# Nanobody mutations against a ChsH2 OB-fold protein

The target is a bacterial ChsH2 C-terminal OB-fold domain-containing protein.

Target sequence: MSAEFVSDLPSEVAPETSCPPIRSGIFTHSVSGENDEPSLLGGYCCACDSYHFPRSRYCRRCLGAVEEARIGGSGRIYSFTAVRTKPPFGLPQPYGVGFVDLTHSGLRVLGLIDPGSIDDCVIGDPVVLAVKPLGHDGTGQACLRPYFTLMKNDTKPAGSRA

Starting nanobody, numbered sequentially: QVQLVESGGGLVQAGGSLRLSCAASGSISSFDAIGWYRQAPGKQRELVAVIFNLGRTLYADSVEGRSTISSDNAKNTVYLQLSSLKPEDTAVYYCNAERLINGPDGYEEDYWGQGTQVTVSS

Computed backbone of the complex, before any changes:
Amino acid sequence: MSAEFVSDLPSEVAPETSCPPIRSGIFTHSVSGENDEPSLLGGYCCACDSYHFPRSRYCRRCLGAVEEARIGGSGRIYSFTAVRTKPPFGLPQPYGVGFVDLTHSGLRVLGLIDPGSIDDCVIGDPVVLAVKPLGHDGTGQACLRPYFTLMKNDTKPAGSRA
Amino acid sequence: QVQLVESGGGLVQAGGSLRLSCAASGSISSFDAIGWYRQAPGKQRELVAVIFNLGRTLYADSVEGRSTISSDNAKNTVYLQLSSLKPEDTAVYYCNAERLINGPDGYEEDYWGQGTQVTVSS
């Protein structure tokens, strides 16, 4: 009898990025240490010199090879809304959703906005990607999700809102 | 889960023709793209042809003009007709179905068949 383990895996297990990602290959995450800024992962076609997201198997322009590529995690809010209806997958109520213009790749992506800062969002605000436990997957297991957080307070005066 | 099963491969003489079939266990109209890839020994897998949900098709240069991809939504099957076959067409041919999910958790769903061997003798 393996009685030395209590066989329950409650939420008080320290989730220091030990949760599985909601999906592999969509964003960077560290299994045990942190040495890079988080980024979304998309596709890059060398022949067309272009990015896309999500990554497809082939370049839809030239049928050429597509490599996995970091498309960025820094950008600016293009648009956003608070979704106030009951959320899927244990996401907060309300939760933020918006389009973000990524600086590195130039892509406009749809993503989650930090639920704790929805009321502070302004179009054009700088944001950075975070990868943290947020909600659960379709089986109810806690998972890492990418979401955009506001870059403000210490680095950006908020005079127009004040 | 969707399963893809290829059939129609085999041995054929150069200059001949084959029709490959990819039968899906679910509705093929739900995918953004269904296509055929091939992999010859010692080479990277390469795209051969793709059909998009709205019927647009794209072909690799190596098979353009001698291949036709088509779909039958009622049978949940995608076909690849190859003609004027050459020894360099010898490969395992794989069916792939791709669905791009746009949204806050945007991602790709990707399904592969097990492959069917095509051998073109000279």
């Amino acid at each position: 009898m393996s009685a030395e383990f209590v066989s329950d895996l409650p939420s008080e297990v320290a989730p220091e990025t030990s949760c599985p990602p909601i999906r592999s290959g969509i964003f960077t995450h560290s299994v045990s240490g942190e040495n890079d800024e988080p980024s979304l992962l998309g596709g890059y076609c060398c022949a067309c010199d272009s990015y896309h997201f999500p990554r497809s198997r082939y370049c839809r322009r030239c049928l050429g090879a597509v490599e996995e590529a970091r498309i960025g995690g820094s950008g600016r809010i293009y648009s956003f809304t608070a979704v106030r209806t009951k959320p899927p997958f244990g996401l907060p109520q309300p939760y933020g959703v918006g389009f973000v213009d990524l600086t590195h790749s130039g892509l406009r992506v749809l993503g989650l906005i930090d639920p704790g800062s929805i009321d502070d969002c302004v179009i054009g605000d700088p944001v950075v990607l975070a990868v943290k436990p947020l909600g659960h997957d379709g089986t109810g297991q806690a998972c890492l999700r990418p979401y955009f957080t506001l870059m403000k307070n210490d680095t950006k005066p908020a005079g127009s809102r004040a | 889960q969707v399963q893809l099963v290829e059939s129609g491969g085999g041995l054929v003489q150069a200059g001949g023709s084959l029709r490959l079939s990819c039968a899906a266990s679910g509705s093929i109209s739900s995918f953004d793209a269904i296509g055929w890839y091939r992999q010859a020994p010692g080479k990277q897998r390469e795209l051969v042809a793709v059909i998009f949900n709205l019927g647009r098709t794209l072909y690799a240069d190596s098979v353009e003009g001698r291949s036709t991809i088509s779909s039958d939504n009622a049978k949940n099957t995608v076909y690849l007709q190859l003609s004027s076959l050459k020894p360099e067409d010898t490969a395992v041919y794989y069916c792939n179905a791709e669905r791009l999910i746009n949204g806050p958790d945007g991602y790709e769903e990707d399904y592969w068949g097990q492959g069917t061997q095509v051998t073109v003798s000279s």

Every structure and change in binding described here is predicted, not measured.

## Pro104Asp

Q: Pro104, in the nanobody's CDR3, rests on target Val97, Leu110, Gly111 and Leu112. Is Pro104Asp predicted to be tolerated without loss of affinity?

A: No, predicted affinity falls sharply, so the starting design remains the parent, the best so far. The candidate has no reliable pose, probably because a charge is costly to bury against this nonpolar patch.

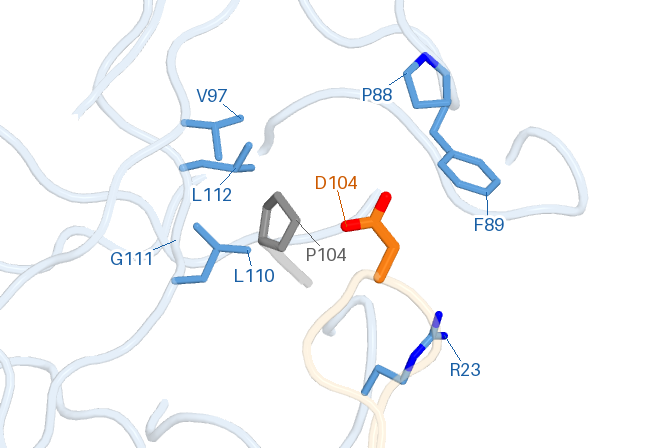
Pro104Asp laid onto the parent's pose near target Val97, Leu110 and Leu112, with the old side chain gray, the new one orange and target residues blue. Dashes in these pictures mark polar contacts in a single prediction; the discussion ignores those that don't recur across predictions.

## Pro104Leu/Tyr107Glu

Q: Besides Pro104 on its nonpolar patch, CDR3 has Tyr107 against target Arg23 and Ile26. Does Pro104Leu/Tyr107Glu retain less predicted affinity than the parent?

A: Yes, it retains less and is dropped. No dependable pose emerges. Losing proline's rigidity or tyrosine's ring could be responsible.

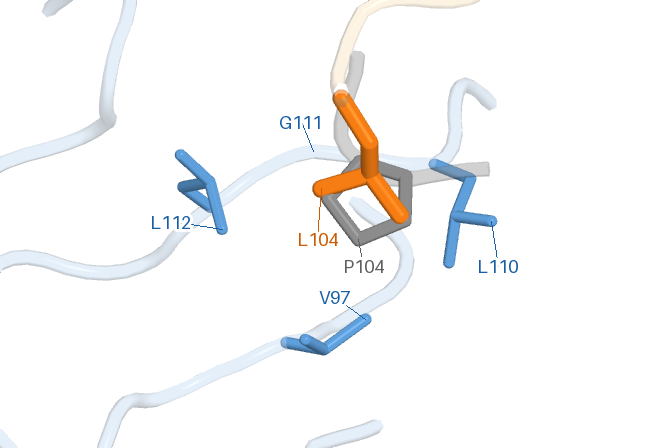
Pro104Leu beside target Val97, Leu110, Gly111 and Leu112.

## Gly106Glu/Tyr107His

Q: Gly106, next to Tyr107, only grazes target Ile26, Phe53 and Pro54. Should I worry that Gly106Glu/Tyr107His might wreck binding?

A: Yes, binding is predicted to worsen, and the parent stays. The pose is uncertain. Glutamate may suit these nonpolar neighbors poorly, but histidine could share the blame.

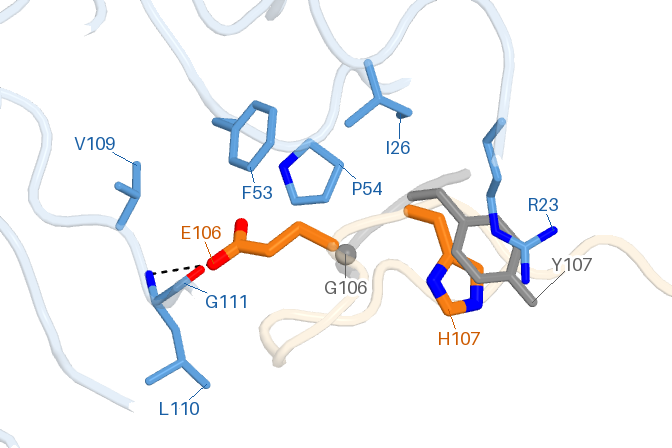
Gly106Glu/Tyr107His near target Arg23, Ile26, Phe53 and Pro54.

## Gly106Ala

Q: Gly106 offers no side chain to nearby target Phe53. Is Gly106Ala tolerated in the prediction?

A: Yes, and predicted affinity even improves greatly, making this the new parent. Ala106 meets target Phe53, while nanobody Ala33 and Glu98 gain contact with target Tyr58. The methyl group probably fills a small nonpolar gap and may steady the loop.

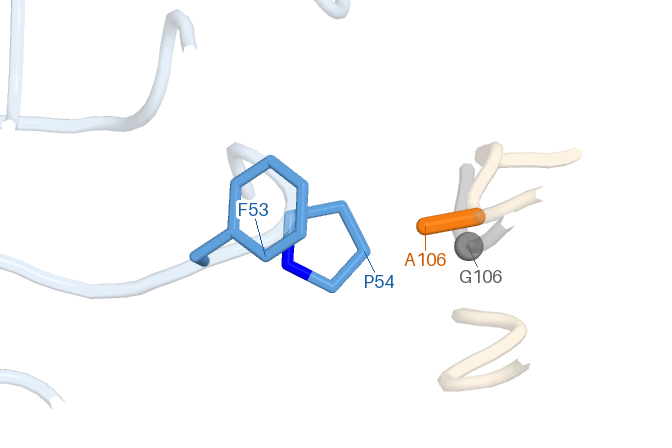
Gly106Ala beside target Phe53 and Pro54.

## Asp105Glu

Q: Asp105 in CDR3 forms a salt bridge with target Arg145. Is Asp105Glu expected to hold less affinity than the parent?

A: Yes, far less in the prediction, so Asp105 stays. The bridge survives, but nanobody Glu98 loses its hydrogen bond to target Ser56, and other contacts rearrange. The longer side chain may nudge the loop, though the contacts hardly explain so large a loss.

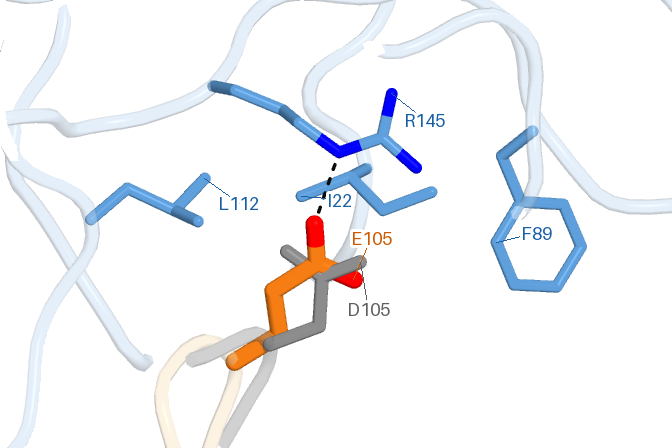
Asp105Glu near target Phe89, Leu112 and Arg145.

## Leu58Met/Asp110Glu

Q: Leu58 in CDR2 touches target Arg60 and Leu63, and Asp110 in CDR3 pairs with target Arg57. Is Leu58Met/Asp110Glu a threat to binding?

A: No, it is predicted to enhance binding and becomes the parent. Met58 lies against target Cys62 and Leu63, Glu110 keeps the salt bridge, and nanobody Tyr37 gains a hydrogen bond to target Arg57. Flexible methionine may fit this loop better, but neither mutation is tested alone.

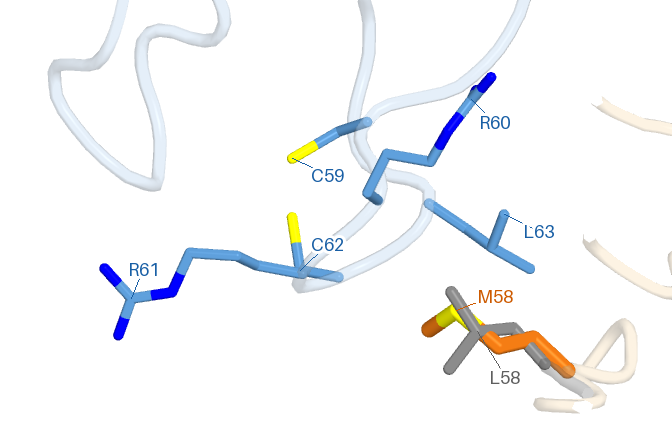
Leu58Met beside target Arg60, Cys62 and Leu63.

## Glu98Ile

Q: Glu98 in CDR3 hydrogen-bonds to target Ser56 and the Arg57 backbone, touches Tyr58 and forms a salt bridge with Arg60. Can Glu98Ile be made without losing predicted affinity?

A: No, the computed loss is large, and Glu98 stays. The candidate cannot be placed reliably. Isoleucine offers neither charge nor side-chain hydrogen bonds, which likely removes an anchor on this basic loop.

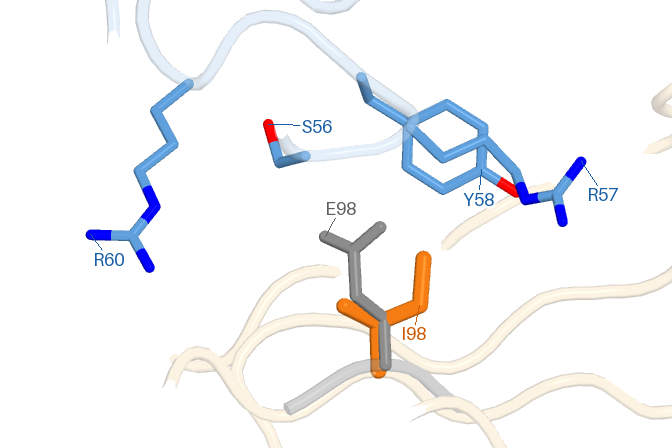
Glu98Ile among target Ser56, Arg57, Tyr58 and Arg60.

## Val50Thr/Tyr107Phe

Q: Val50 in CDR2 contacts target Tyr58 and Leu63, while Tyr107 leans on target Arg23. Does Val50Thr/Tyr107Phe retain less modelled affinity than the parent?

A: Yes, much less, and it is discarded. Phe107 touches target Arg23 and Ile26, but Thr50 makes no lasting contact, and nanobody Ala33, Tyr37 and Phe52 lose interactions with target Tyr58. Added polarity at 50 may loosen that cluster, though the missing hydroxyl at 107 could also matter.

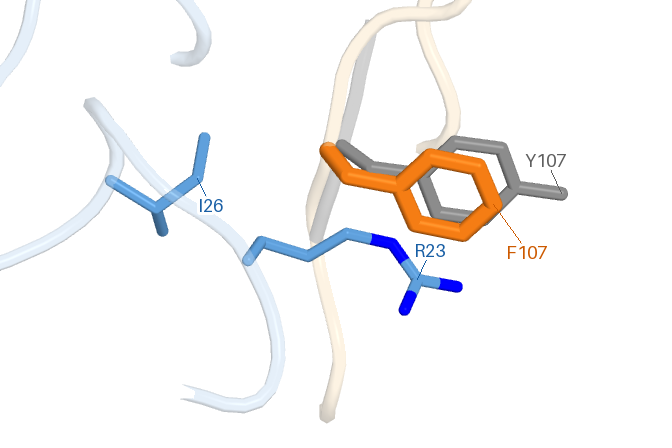
Tyr107Phe beside target Arg23 and Ile26.

## Tyr59Lys/Leu100Asp/Asp105Leu/Glu110Trp

Q: Tyr59 in CDR2 brushes target Leu63, Leu100 in CDR3 touches target Ser56, and Asp105 and Glu110 pair with target Arg145 and Arg57. Should I be concerned about Tyr59Lys/Leu100Asp/Asp105Leu/Glu110Trp?

A: Yes, binding is predicted to worsen greatly, so the parent stands. No trustworthy pose is found. The acids behind both salt bridges disappear, but no single mutation can be blamed.

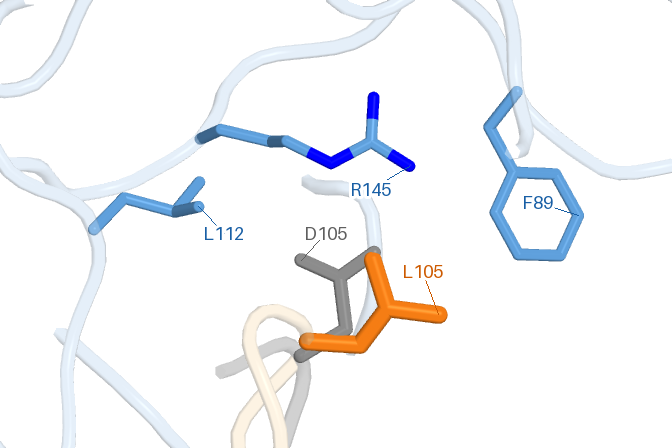
Asp105Leu near target Phe89, Leu112 and Arg145.

## Arg56Phe/Glu98Thr/Gly103Asn/Ala106Tyr

Q: Arg56 in CDR2 hydrogen-bonds to the target's Arg60 backbone, and Glu98 pairs with that arginine's side chain. Gly103 skims target Leu110, and Ala106 meets target Phe53. Is Arg56Phe/Glu98Thr/Gly103Asn/Ala106Tyr predicted to be tolerated?

A: No, predicted affinity drops steeply, and nothing is kept. The pose is unresolved. Losing Glu98 is already costly alone, and tyrosine may be too bulky at 106.

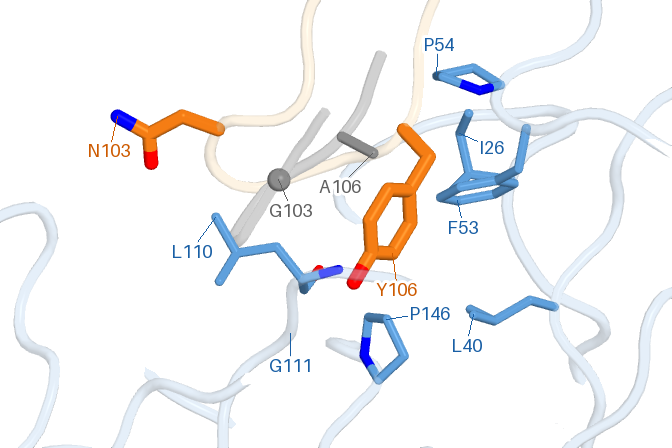
Ala106Tyr and Gly103Asn laid onto the parent's pose near target Phe53, Pro54 and Leu110.

## Leu100Arg

Q: Leu100 sits against target Ser56. Does Leu100Arg keep less predicted affinity than the parent?

A: Yes, it keeps less, so leucine stays. Arg100 hydrogen-bonds to the target's Pro54 backbone and touches Ser56 and Arg60, while nanobody Tyr37 loses hydrogen bonds. Repulsion from target Arg60 may outweigh the added contacts.

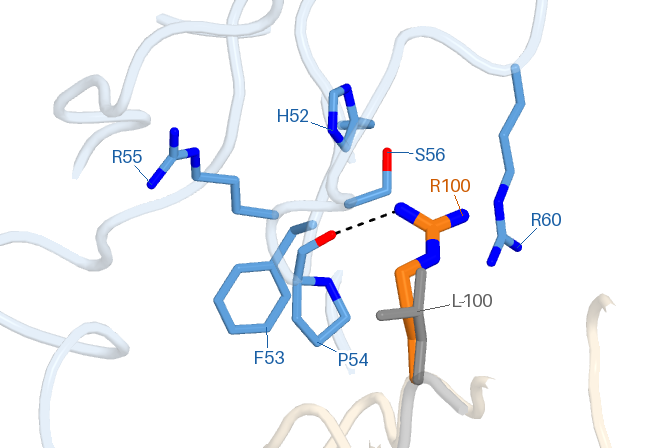
Leu100Arg near target Pro54, Ser56 and Arg60.

## Gly103Ile/Pro104Thr

Q: Gly103 lies at the edge of target Leu110, and Pro104 covers target Val97, Gly111 and Leu112. Might Gly103Ile/Pro104Thr spoil binding?

A: Yes, binding is predicted to be far weaker, and the parent is unchanged. No convincing pose forms. The glycine-proline pair may support a turn that these branched residues adopt less readily.

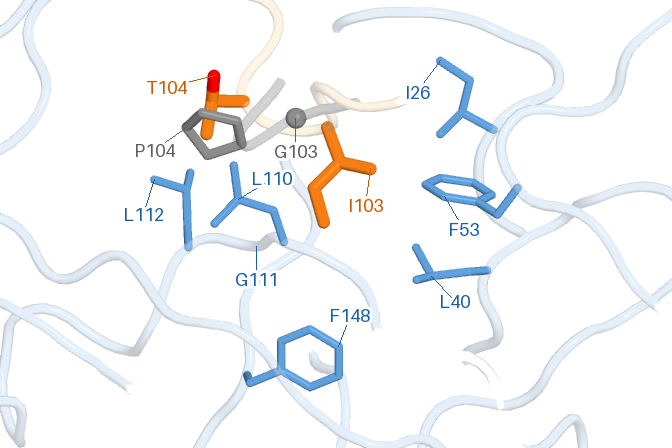
Gly103Ile/Pro104Thr near target Phe53, Leu110, Gly111 and Leu112.

## Gly35Trp

Q: Gly35 in CDR1 scarcely reaches target Tyr58. Is Gly35Trp tolerated without loss of computed affinity?

A: No, predicted affinity declines, and the candidate is set aside. Trp35 contacts target Tyr58 and Leu63, but nanobody Ala33 loses contact with Tyr58, and nanobody Tyr37 loses its hydrogen bonds to target Arg57 and Tyr58. In this parent, the ring seems to displace as much as it adds.

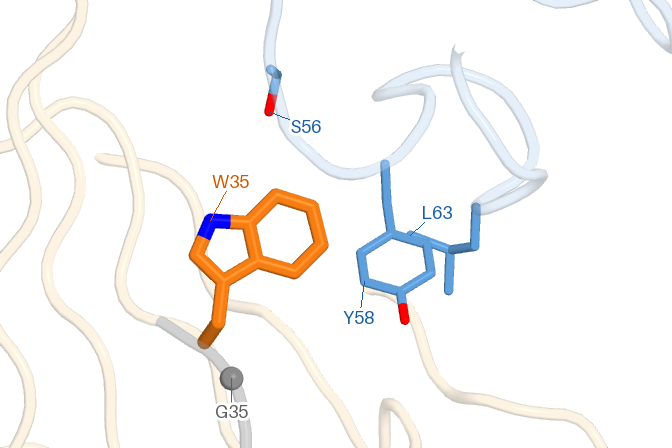
Gly35Trp beside target Ser56, Tyr58 and Leu63.

## Asn96Gln

Q: Asn96, at the base of CDR3, has only glancing contact with target Arg57 and Tyr58. Does Asn96Gln retain less predicted affinity than the parent?

A: No, it retains about the same, and the parent stays. Gln96 is equally peripheral. Nanobody Tyr37 loses hydrogen bonds while Met58 and Leu100 gain contacts, changes that may cancel.

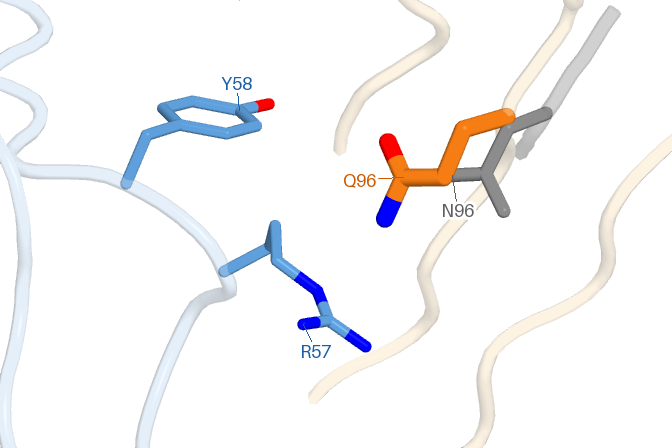
Asn96Gln near target Arg57 and Tyr58.

## Gly35Trp/Asp105Phe/Glu108Tyr/Glu110Asp

Q: Gly35 sits near target Tyr58, and Asp105 and Glu110 pair with target Arg145 and Arg57. Glu108 in CDR3 touches target Pro54 and hydrogen-bonds to the Arg55 backbone. Should I worry about Gly35Trp/Asp105Phe/Glu108Tyr/Glu110Asp?

A: No, it is predicted to enhance binding, and all four mutations enter the new parent. Phe105 trades the salt bridge for a nonpolar pocket lined by target Leu40, Phe53, Gly111, Pro146 and Phe148. Tyr108 lies along target Pro54, Arg55 and Ser56 and hydrogen-bonds to Arg60. Trp35 meets target Tyr58 and Leu63, and the restored Asp110 still pairs with target Arg57.

Because Gly35Trp alone is unfavorable, burial of the CDR3 rings is a plausible source of the gain, although neither is tested separately.

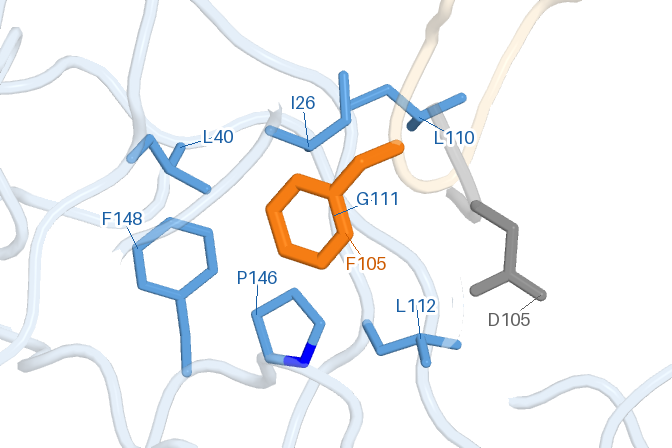
Asp105Phe among target Leu40, Gly111, Pro146 and Phe148.

## Tyr107Gln

Q: Tyr107 rests against target Arg23. Is Tyr107Gln expected to preserve affinity?

A: No, predicted affinity is lower, so tyrosine stays. Gln107 hydrogen-bonds to target Arg23, but nanobody Pro104, Phe105 and Ala106 lose contact with target Leu110, Phe53 and Pro54, respectively. Tyrosine may help seat the whole loop, which new hydrogen bonds apparently cannot make up for.

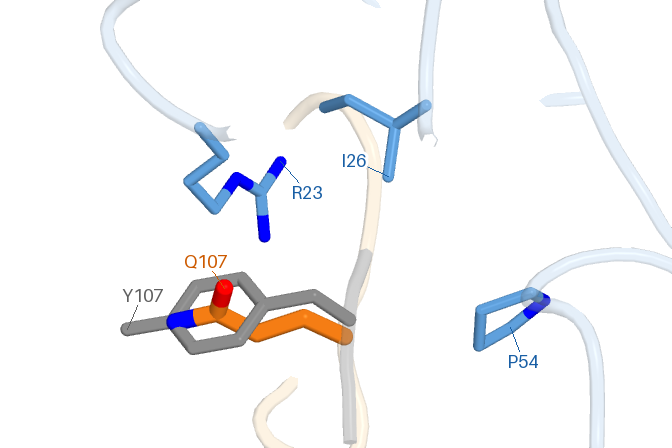
Tyr107Gln near target Arg23, Ile26 and Pro54.

## Tyr107Leu/Tyr108Trp

Q: Tyr107 contacts target Arg23, while Tyr108 spans target Pro54 to Ser56 and hydrogen-bonds to Arg60. Does Tyr107Leu/Tyr108Trp hold less predicted affinity than the parent?

A: Yes, it holds less and is not kept. Leu107 still reaches target Arg23, but Trp108 touches only target Pro54 and Arg60, without the hydrogen bond. Nanobody residues 104 to 106 lose contacts as with Tyr107Gln, so either mutation could contribute.

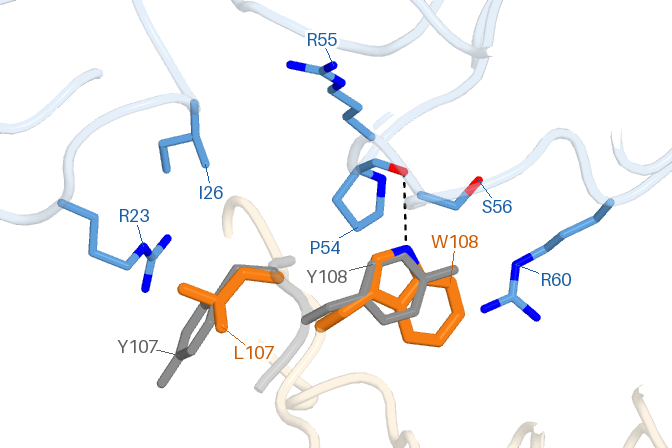
Tyr107Leu/Tyr108Trp near target Arg23, Pro54, Ser56 and Arg60.

## Phe52Trp/Tyr59Gly/Gly103Leu/Pro104Ile

Q: Phe52 in CDR2 touches target Arg60, Tyr59 and Gly103 graze target Leu63 and Leu110, and Pro104 occupies its nonpolar patch. Could Phe52Trp/Tyr59Gly/Gly103Leu/Pro104Ile damage binding?

A: Yes, binding is predicted to worsen markedly, and the parent stands. The pose shifts. Leu103 reaches target Leu40 and Phe53, nanobody Phe105 loses Phe53, and nanobody Glu98 switches its salt bridge from target Arg60 to Arg57. Leu103 may compete for the pocket Phe105 uses, though the mutations cannot be separated.

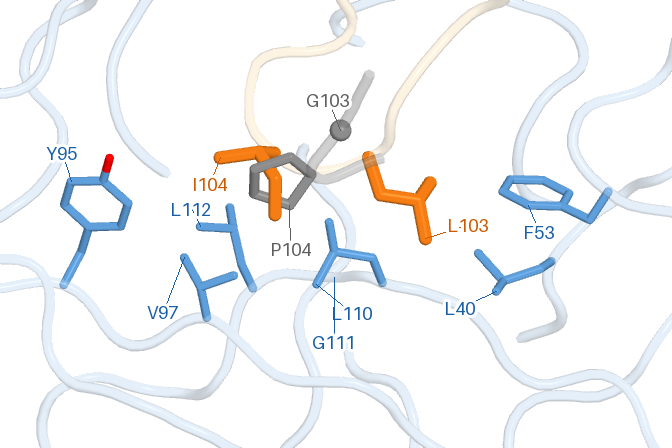
Gly103Leu/Pro104Ile near target Leu40, Phe53, Val97 and Leu110.

## The resulting design

The best design is the parent from Gly35Trp/Asp105Phe/Glu108Tyr/Glu110Asp. It differs from the start by Gly35Trp/Leu58Met/Asp105Phe/Gly106Ala/Glu108Tyr and is predicted to bind far better, with a confidently modelled interface.

Final sequence: QVQLVESGGGLVQAGGSLRLSCAASGSISSFDAIWWYRQAPGKQRELVAVIFNLGRTMYADSVEGRSTISSDNAKNTVYLQLSSLKPEDTAVYYCNAERLINGPFAYYEDYWGQGTQVTVSS

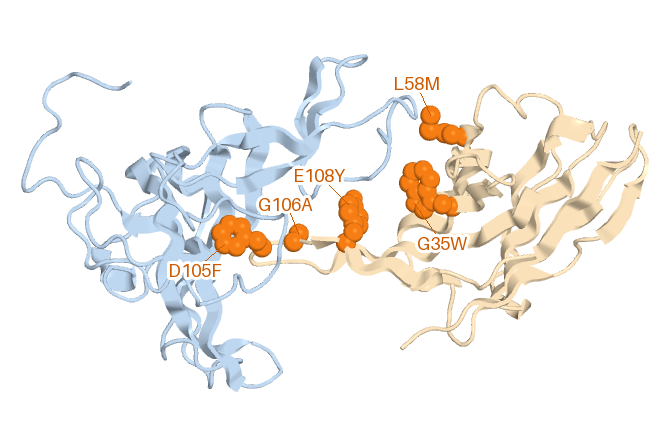
The final complex, with the target pale blue, the nanobody pale orange and side chains that differ from the start as orange spheres.

## What this target wants

The predictions favor a nonpolar CDR3 tip against the target's strands and neighboring Phe53 and Pro54: Pro104, an aromatic ring at 105 and a small alanine at 106, with Gly103 left alone. Tyr107 and Tyr108 flank this tip, meeting target Arg23 and Arg60.

On the target's basic loop, they favor acids at nanobody positions 98 and 110, paired with target Arg60 and Arg57. Nanobody Tyr37, Leu47 and Met58 cover the nonpolar surface around target Tyr58 and Leu63, joined by Trp35, which is accepted only in combination.

They disfavor charge at nanobody position 104, glutamate at 105, arginine at 100, and replacing Glu98 or Tyr107. Extra contacts are no guarantee of better predicted binding when they disturb those already in place.